Engineer: How does a nanobody grip a surface where greasy side chains are mixed with charges and exposed backbone? The target is the Activator of Hsp90 ATPase homologue 1/2-like C-terminal domain-containing protein from the Bacteroidota/Chlorobiota group.

Target sequence: MQHYDWSQFTKRIDINASLKDIFNAWSTQAGLEKWFLRTASFLTEEGKKRGKSDHVQQGDQYKWLWYGYSDDTAENGKVLDTNQVDTIQFSFAGDCIVTVTIKKEGGTHIVELTQSEIPTTDEAKAKYHLDCMAGWTFYLANLKSILESGPDLRNKNESLKGMLNS

Starting nanobody: QVQLQESGGGLVQAGGSLRLSCAASGYTISFGLGAWYRQAPGKEREFVAAISILGSHVYADSVKGRFTISRDNAKNTVYLQMNSLKPEDTAVYYCAARLAFGWSDDDYWGQGTQVTVSS

Structure prediction before any mutation:
Amino acid sequence: MQHYDWSQFTKRIDINASLKDIFNAWSTQAGLEKWFLRTASFLTEEGKKRGKSDHVQQGDQYKWLWYGYSDDTAENGKVLDTNQVDTIQFSFAGDCIVTVTIKKEGGTHIVELTQSEIPTTDEAKAKYHLDCMAGWTFYLANLKSILESGPDLRNKNESLKGMLNS
Amino acid sequence: QVQLQESGGGLVQAGGSLRLSCAASGYTISFGLGAWYRQAPGKEREFVAAISILGSHVYADSVKGRFTISRDNAKNTVYLQMNSLKPEDTAVYYCAARLAFGWSDDDYWGQGTQVTVSS
């Protein structure tokens, strides 16, 4: 009997902010840089730079950089789909798919993140399932902090190394 | 520059134990995943064990119950305790580290340490 699906995971967090603000936090360079990334560059499929406040579109290519790491450490991927309202989907961690949906439950907005199509080898369980789940847990908590007018939880002090929040 | 150095390998009789250490130097190590791999002569490198940033463990089926991975963050060191060793555990053992959450395609690798299990 299989008790756990290693090919996907879902994380949910309640955020007391408008749908528009939450969606912008996921769908613009400026939004992503407030809580998740040091640099969230997007290019159109034609290779043109997307404006910092422009909503990303299906087919945009991204290059993401994190605080605590050099520019040589970058995630590259694609925006796979978006309805421009409450759902955005992008590639992540190789060929995994991340789908973010914003729902309303009990008078508050819920950000629901599912990472799917995760390989199920023992190595991938560690690299793509457990490691990504831990990372998303931290960054979703930071998203809530930022959008509810709390502090940015990320470590930006380059003299501190090995922090979980970098 | 990040460098990983394995130690603790050697010759041991079947049923014995060894503890491998992977010490890191540089200022950008120990984020995310620490891992051990091994490669026997004429075979492809295979996954052995990993430990996540929050301390979760994953083991290959062939080593479950015999090997334990752990981490000492103050020493920037990942360990592999190998008990009940078998001749088929004979290999060069490599430690590997991943850079960051949402990472590049590159892992860092050590030079390897030989483990030989005599029958």

Analyst: It has to cover nonpolar surface without burying polar groups that lack a partner, on a site spanning helices, strands and loops. All structures and binding changes here are a computational model's predictions, not observations. Numbering runs sequentially along each chain, with no antibody scheme.

Engineer: What does the replacement F31Y do in the binder's CDR1?

Analyst: F31 has no consistent contact with the target. The candidate is disfavored by the calculation, so the starting design remains the current lead. With tyrosine, the model cannot place the binder reliably, and the contacts do not explain why one added hydroxyl matters.

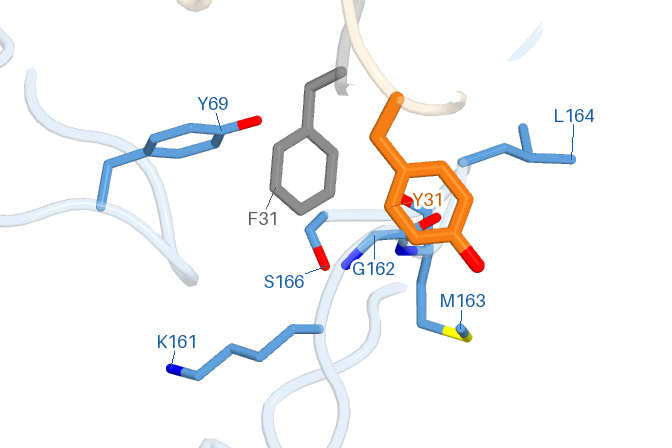
F31Y, overlaid on the earlier pose near target Y69, K161 and G162, with the old side chain gray, the new one orange and target residues blue. In every panel, a dashed line is a polar contact in that particular model; only those that persist from model to model count as bonds in the text.

Engineer: And S30P, next door?

Analyst: S30 only grazes target G162. Predicted binding is essentially unchanged, and serine stays. Proline grazes the same glycine, while binder W103 loses contact with target A93. Stiffening the backbone here seems to offer little.

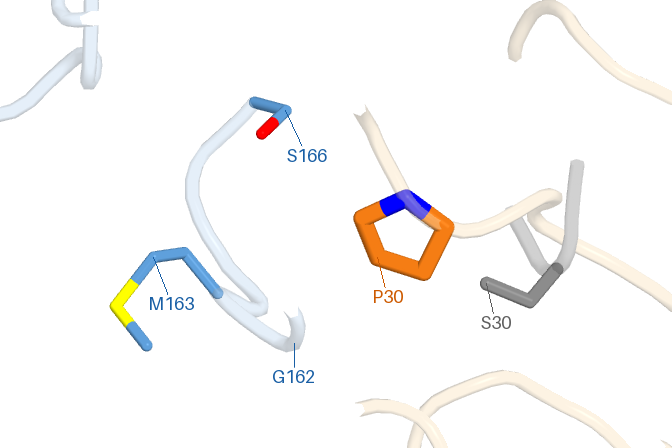
S30P beside target G162, M163 and S166.

Engineer: What about F101I in CDR3?

Analyst: F101 sits in a largely aromatic pocket formed by target F36, F92, C132, G135, W136 and Y139. Isoleucine is predicted to destabilize the complex and is dropped. No trustworthy binding arrangement emerges for it. A shorter, branched side chain probably cannot fill the space as a flat ring does, even though both are hydrophobic.

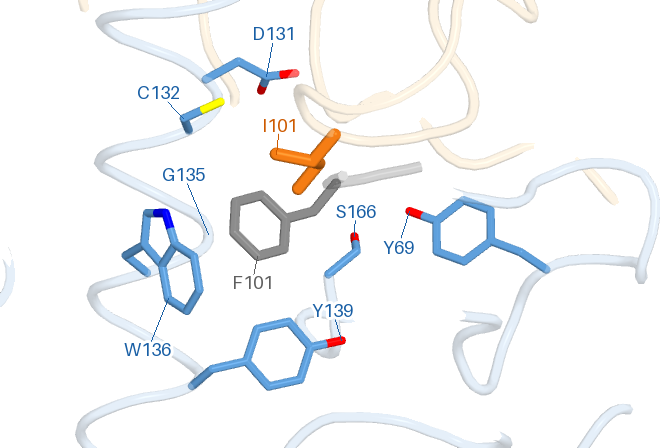
F101I with target residues including C132, G135, W136 and Y139.

Engineer: How does W103T fare in the same loop?

Analyst: W103 lies against target A93 and Y128, and its backbone hydrogen-bonds to target E75. The modelled interface improves, making this candidate the current lead. Threonine only brushes target W66, T73, A74 and E75, but other binder residues gain: G102 forms a backbone-to-backbone hydrogen bond with target A93, F101 reaches target D131, and S30 settles against target G162. Removing the bulky indole may let the loop seat more closely.

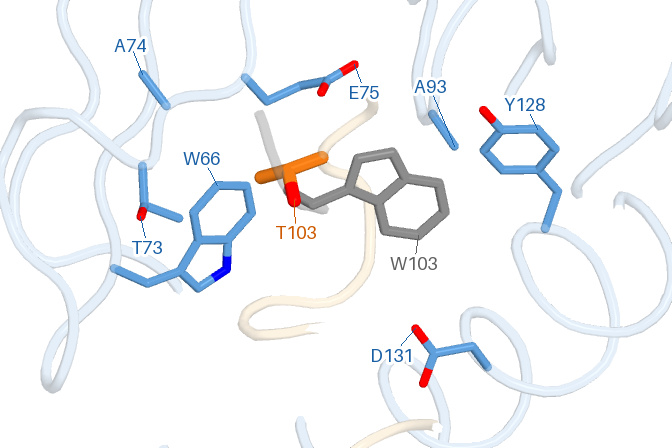
W103T among target residues including W66, E75, A93 and Y128.

Engineer: With T103 in place, what does Y59N do in CDR2?

Analyst: Y59 makes only marginal contact with target D122. The calculation has no clear preference, so tyrosine is retained. Asparagine is just as peripheral. The bond between binder G102 and target A93 disappears, which suggests that this bond alone does not account for the preceding gain.

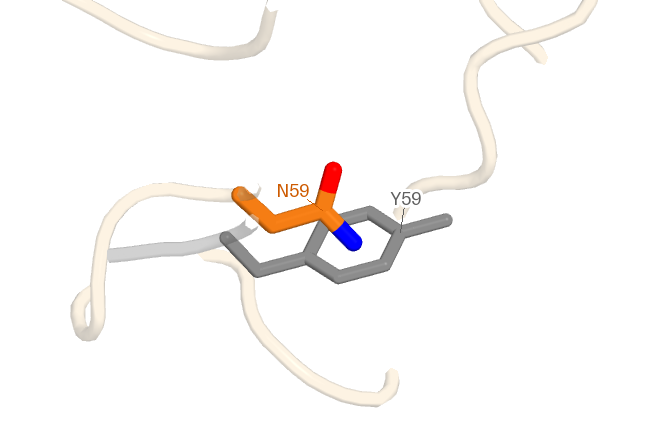
Y59N, with no target residue near enough to draw.

Engineer: What happens with D106Q in CDR3?

Analyst: D106 rests against target T73. The modelled interface holds level, and the current lead stands. Glutamine keeps that contact and adds a hydrogen bond to the backbone of target D72. Such a bond may do little more than replace one to water.

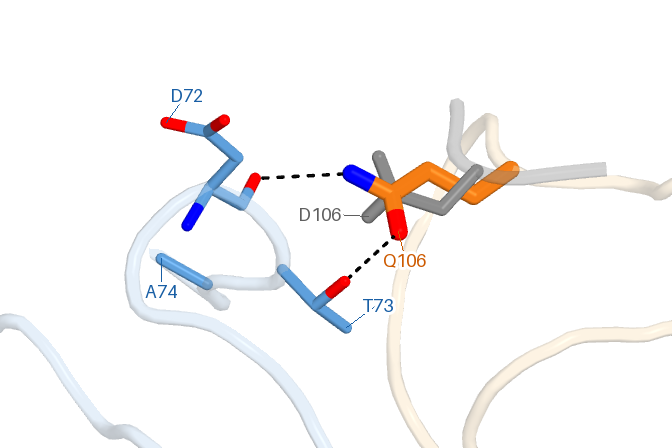
D106Q beside target D72, T73 and A74.

Engineer: And D106S, replacing that same aspartate against target T73?

Analyst: Predicted stability is about the same, and aspartate stays. Serine only skims target D72, T73 and A74. Since acidic, amide and small hydroxyl side chains fare alike, this position appears to contribute little.

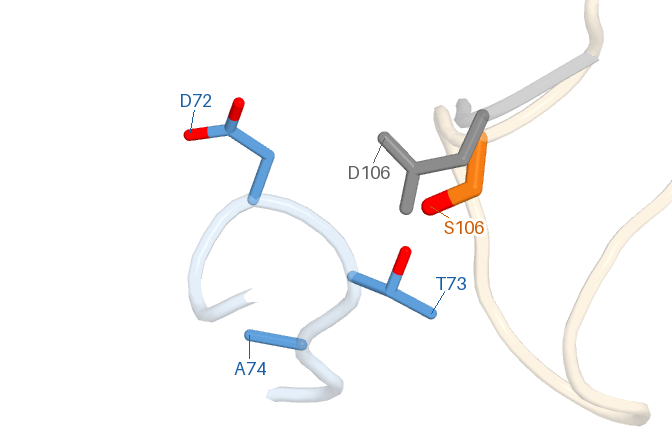
D106S beside target D72, T73 and A74.

Engineer: What comes of I53Q in CDR2?

Analyst: I53 leans on target L164. The replacement is neither favored nor disfavored by the calculation and is not kept. Glutamine touches the same leucine, perhaps using its methylene groups to stand in for isoleucine.

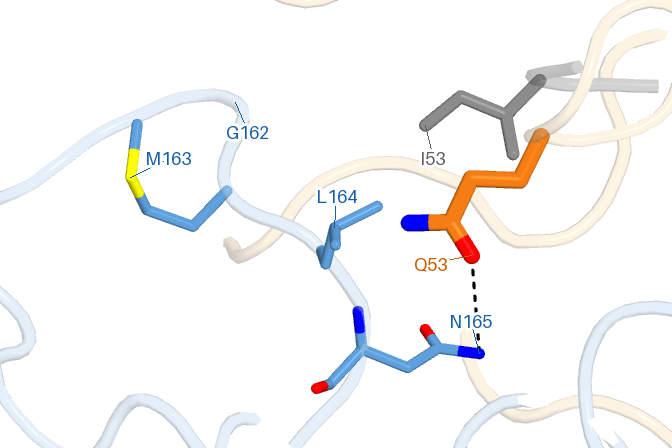
I53Q near target M163, L164 and N165.

Engineer: How about V58N, also in CDR2?

Analyst: In the current lead, V58 contacts the target's helical residues D122, K125, A126 and L130. Predicted binding hardly moves, so valine remains. Asparagine hydrogen-bonds to the backbone of target D122 but keeps close packing only with A126, while binder R98 gains a hydrogen bond to the backbone of target K127. The polar gains may offset the lost packing.

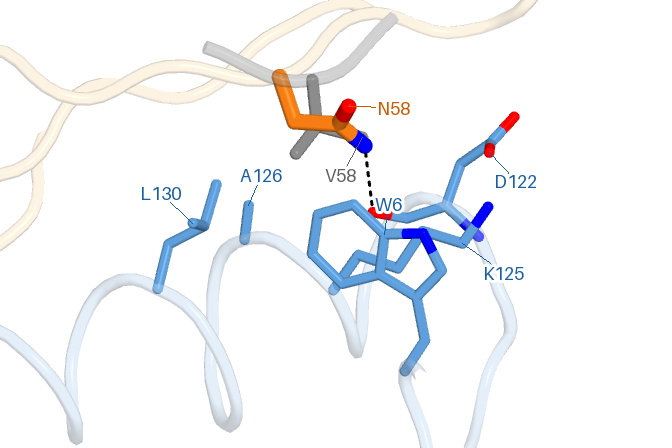
V58N with target W6, D122, K125, A126 and L130.

Engineer: What does I29S do in CDR1?

Analyst: I29 sits at the fringe of target K161 and G162. Serine is predicted to stabilize the complex and joins W103T in the current lead. It lies against target Y69, a new partner for this position. The smaller side chain plausibly allows CDR1 to settle against that target loop.

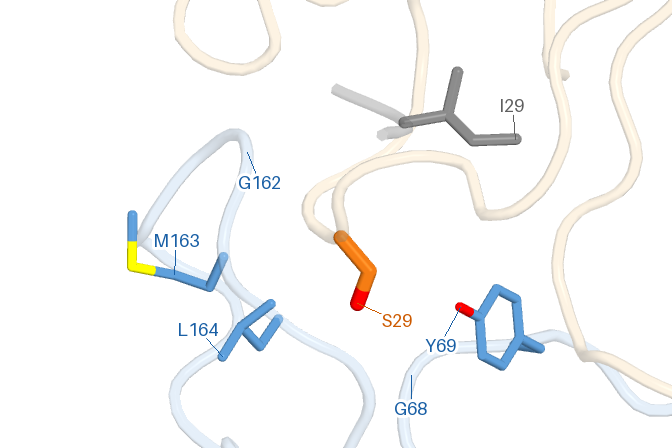
I29S near target G68, Y69 and G162, with the old binder overlaid on the new pose.

Engineer: What about S29V/G102Y, changing CDR1 and CDR3 together?

Analyst: S29 touches target Y69, and G102 has its backbone bond to target A93. The modelled interface deteriorates sharply, and neither replacement is kept. Valine contacts target G68 and S166 instead, while tyrosine meets target W66, T73 and F92 without the A93 bond. Binder A100 and T103 lose target W66, and binder S30 loses target G162, although binder R98 gains a bond to the backbone of target K127.

A large ring in place of glycine may push CDR3 out of position, but the paired change leaves the blame unresolved.

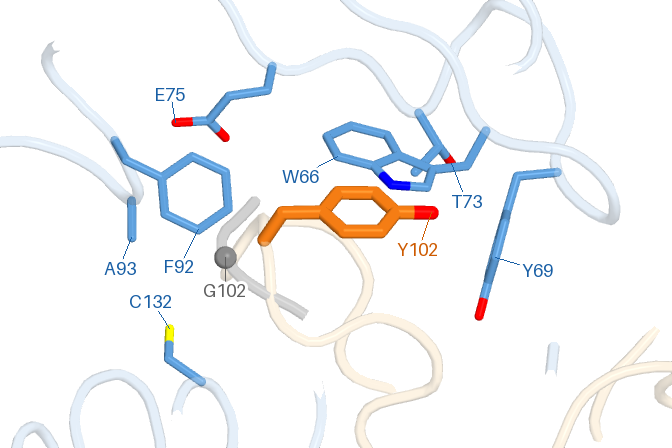
G102Y among target residues including W66, T73, F92 and A93.

Engineer: How does V58L compare with the current lead?

Analyst: Valine still lies against target D122, K125, A126 and L130. Leucine is favored by the calculation and is carried forward. It trades target L130 for W6 and keeps the other contacts. Binder F47 loses target E123, and binder D61 is no longer close to the like-charged target D122.

Since asparagine makes no clear difference here, longer nonpolar reach is a likely explanation, possibly helped by reduced charge repulsion.

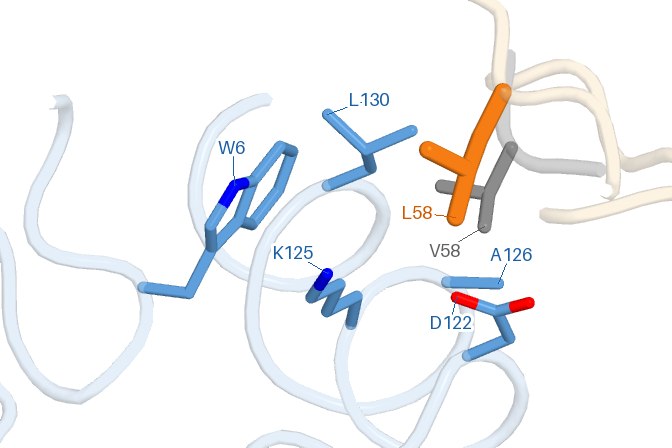
V58L with target W6, D122, K125, A126 and L130.

Engineer: And F101V/D107W in CDR3?

Analyst: F101 fills its aromatic pocket, while D107 forms a salt bridge with target K127 and sits near the like-charged target E123. The pair is predicted to destabilize the complex greatly and is discarded. Valine retains only target D131 and G135. Tryptophan hydrogen-bonds to target E123 and lies along K127.

Binder S52 and T103 pick up target L130 and T73, respectively, but the backbone bonds to target Y69 and A93 from binder S30 and G102 vanish, as does binder A100's contact with target W66. An underfilled pocket would agree with F101I, though D107W may share responsibility.

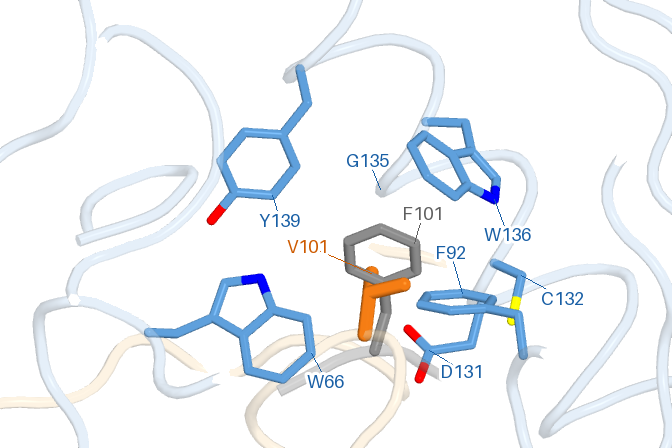
F101V with target residues including F92, D131, G135, W136 and Y139.

Engineer: What does S52N/H57T do in CDR2?

Analyst: S52 lightly contacts target L130 and A134, and H57 just reaches L130. With both replaced, the modelled interface improves, and this candidate becomes the current lead. Asparagine fits against target L130 and A134 and hydrogen-bonds to the L130 backbone, while threonine remains marginal. The salt bridge from binder D107 to target K127 is lost.

The contacts suggest that the longer amide reaches a helix that serine only approaches, but no candidate separates the two replacements.

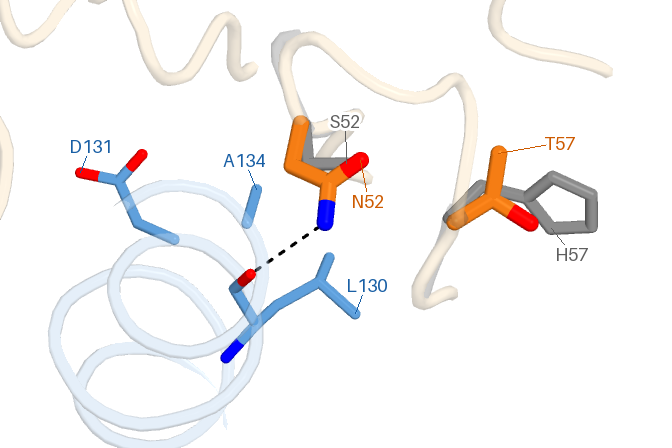
S52N/H57T near target L130, D131 and A134.

Engineer: What about A50F, nearby in CDR2?

Analyst: A50 has only glancing contact with target A126 and L130. The calculation strongly disfavors phenylalanine, so alanine stays. The ring presses against both residues, but binder N52 loses its hydrogen bond and packing with target L130, and binder L33 loses target A126. Binder Y37 gains a hydrogen bond to target E123, and the D107 salt bridge returns, evidently without compensating. The ring probably wedges its neighbors away from the helix.

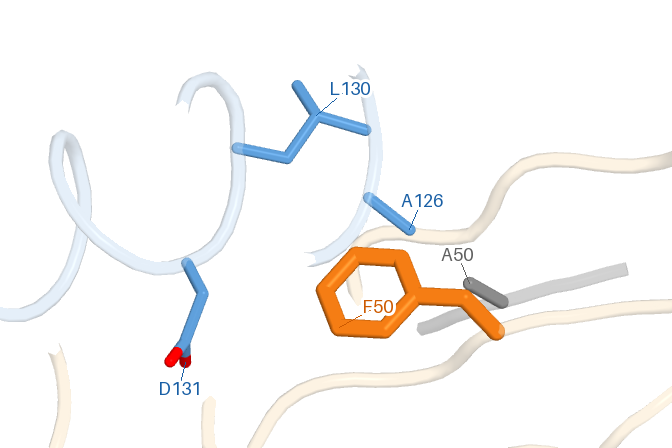
A50F beside target A126, L130 and D131.

Engineer: Which design comes out best overall?

Analyst: The one carrying I29S/S52N/H57T/V58L/W103T. Its predicted binding is far better than that of the starting nanobody, and its interface is modelled with confidence.

Final sequence: QVQLQESGGGLVQAGGSLRLSCAASGYTSSFGLGAWYRQAPGKEREFVAAINILGSTLYADSVKGRFTISRDNAKNTVYLQMNSLKPEDTAVYYCAARLAFGTSDDDYWGQGTQVTVSS

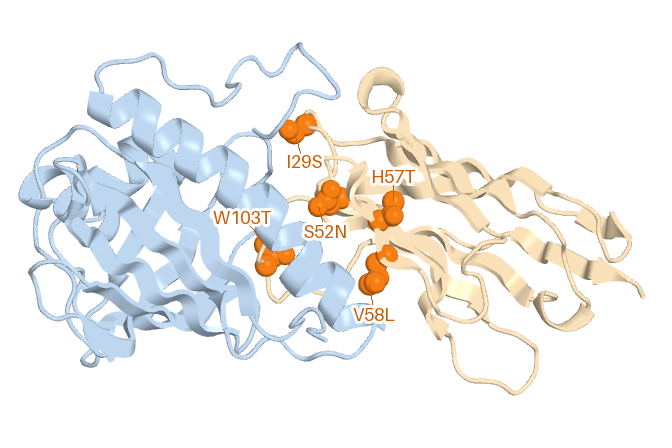
The whole final complex, with the target pale blue, the binder pale orange and side chains that differ from the start as orange spheres.

Engineer: So what does this target want from a binder?

Analyst: The predictions favor phenylalanine at binder position 101, reaching into the pocket lined by target F36, F92, W136 and Y139. They favor small neighbors around it: binder A100 and T103 against target W66, and G102 pairing its backbone with target A93. In CDR1, a small serine at position 29 suits the target loop at G68 and Y69.

Along the helical face, the favored design has leucine at binder position 58, reaching target W6, K125 and A126. It also has asparagine at 52, introduced together with T57, bonding to the backbone of target L130. Binder positions 30, 53, 59 and 106 tolerate the replacements tried without a predicted gain.

The calculation argues against smaller aliphatic residues at binder position 101, a bulky ring at 50, tyrosine at 31 and, less certainly, bulk at 102. An added hydrogen bond or salt bridge is no assurance of better predicted binding, especially when the packing around it is lost.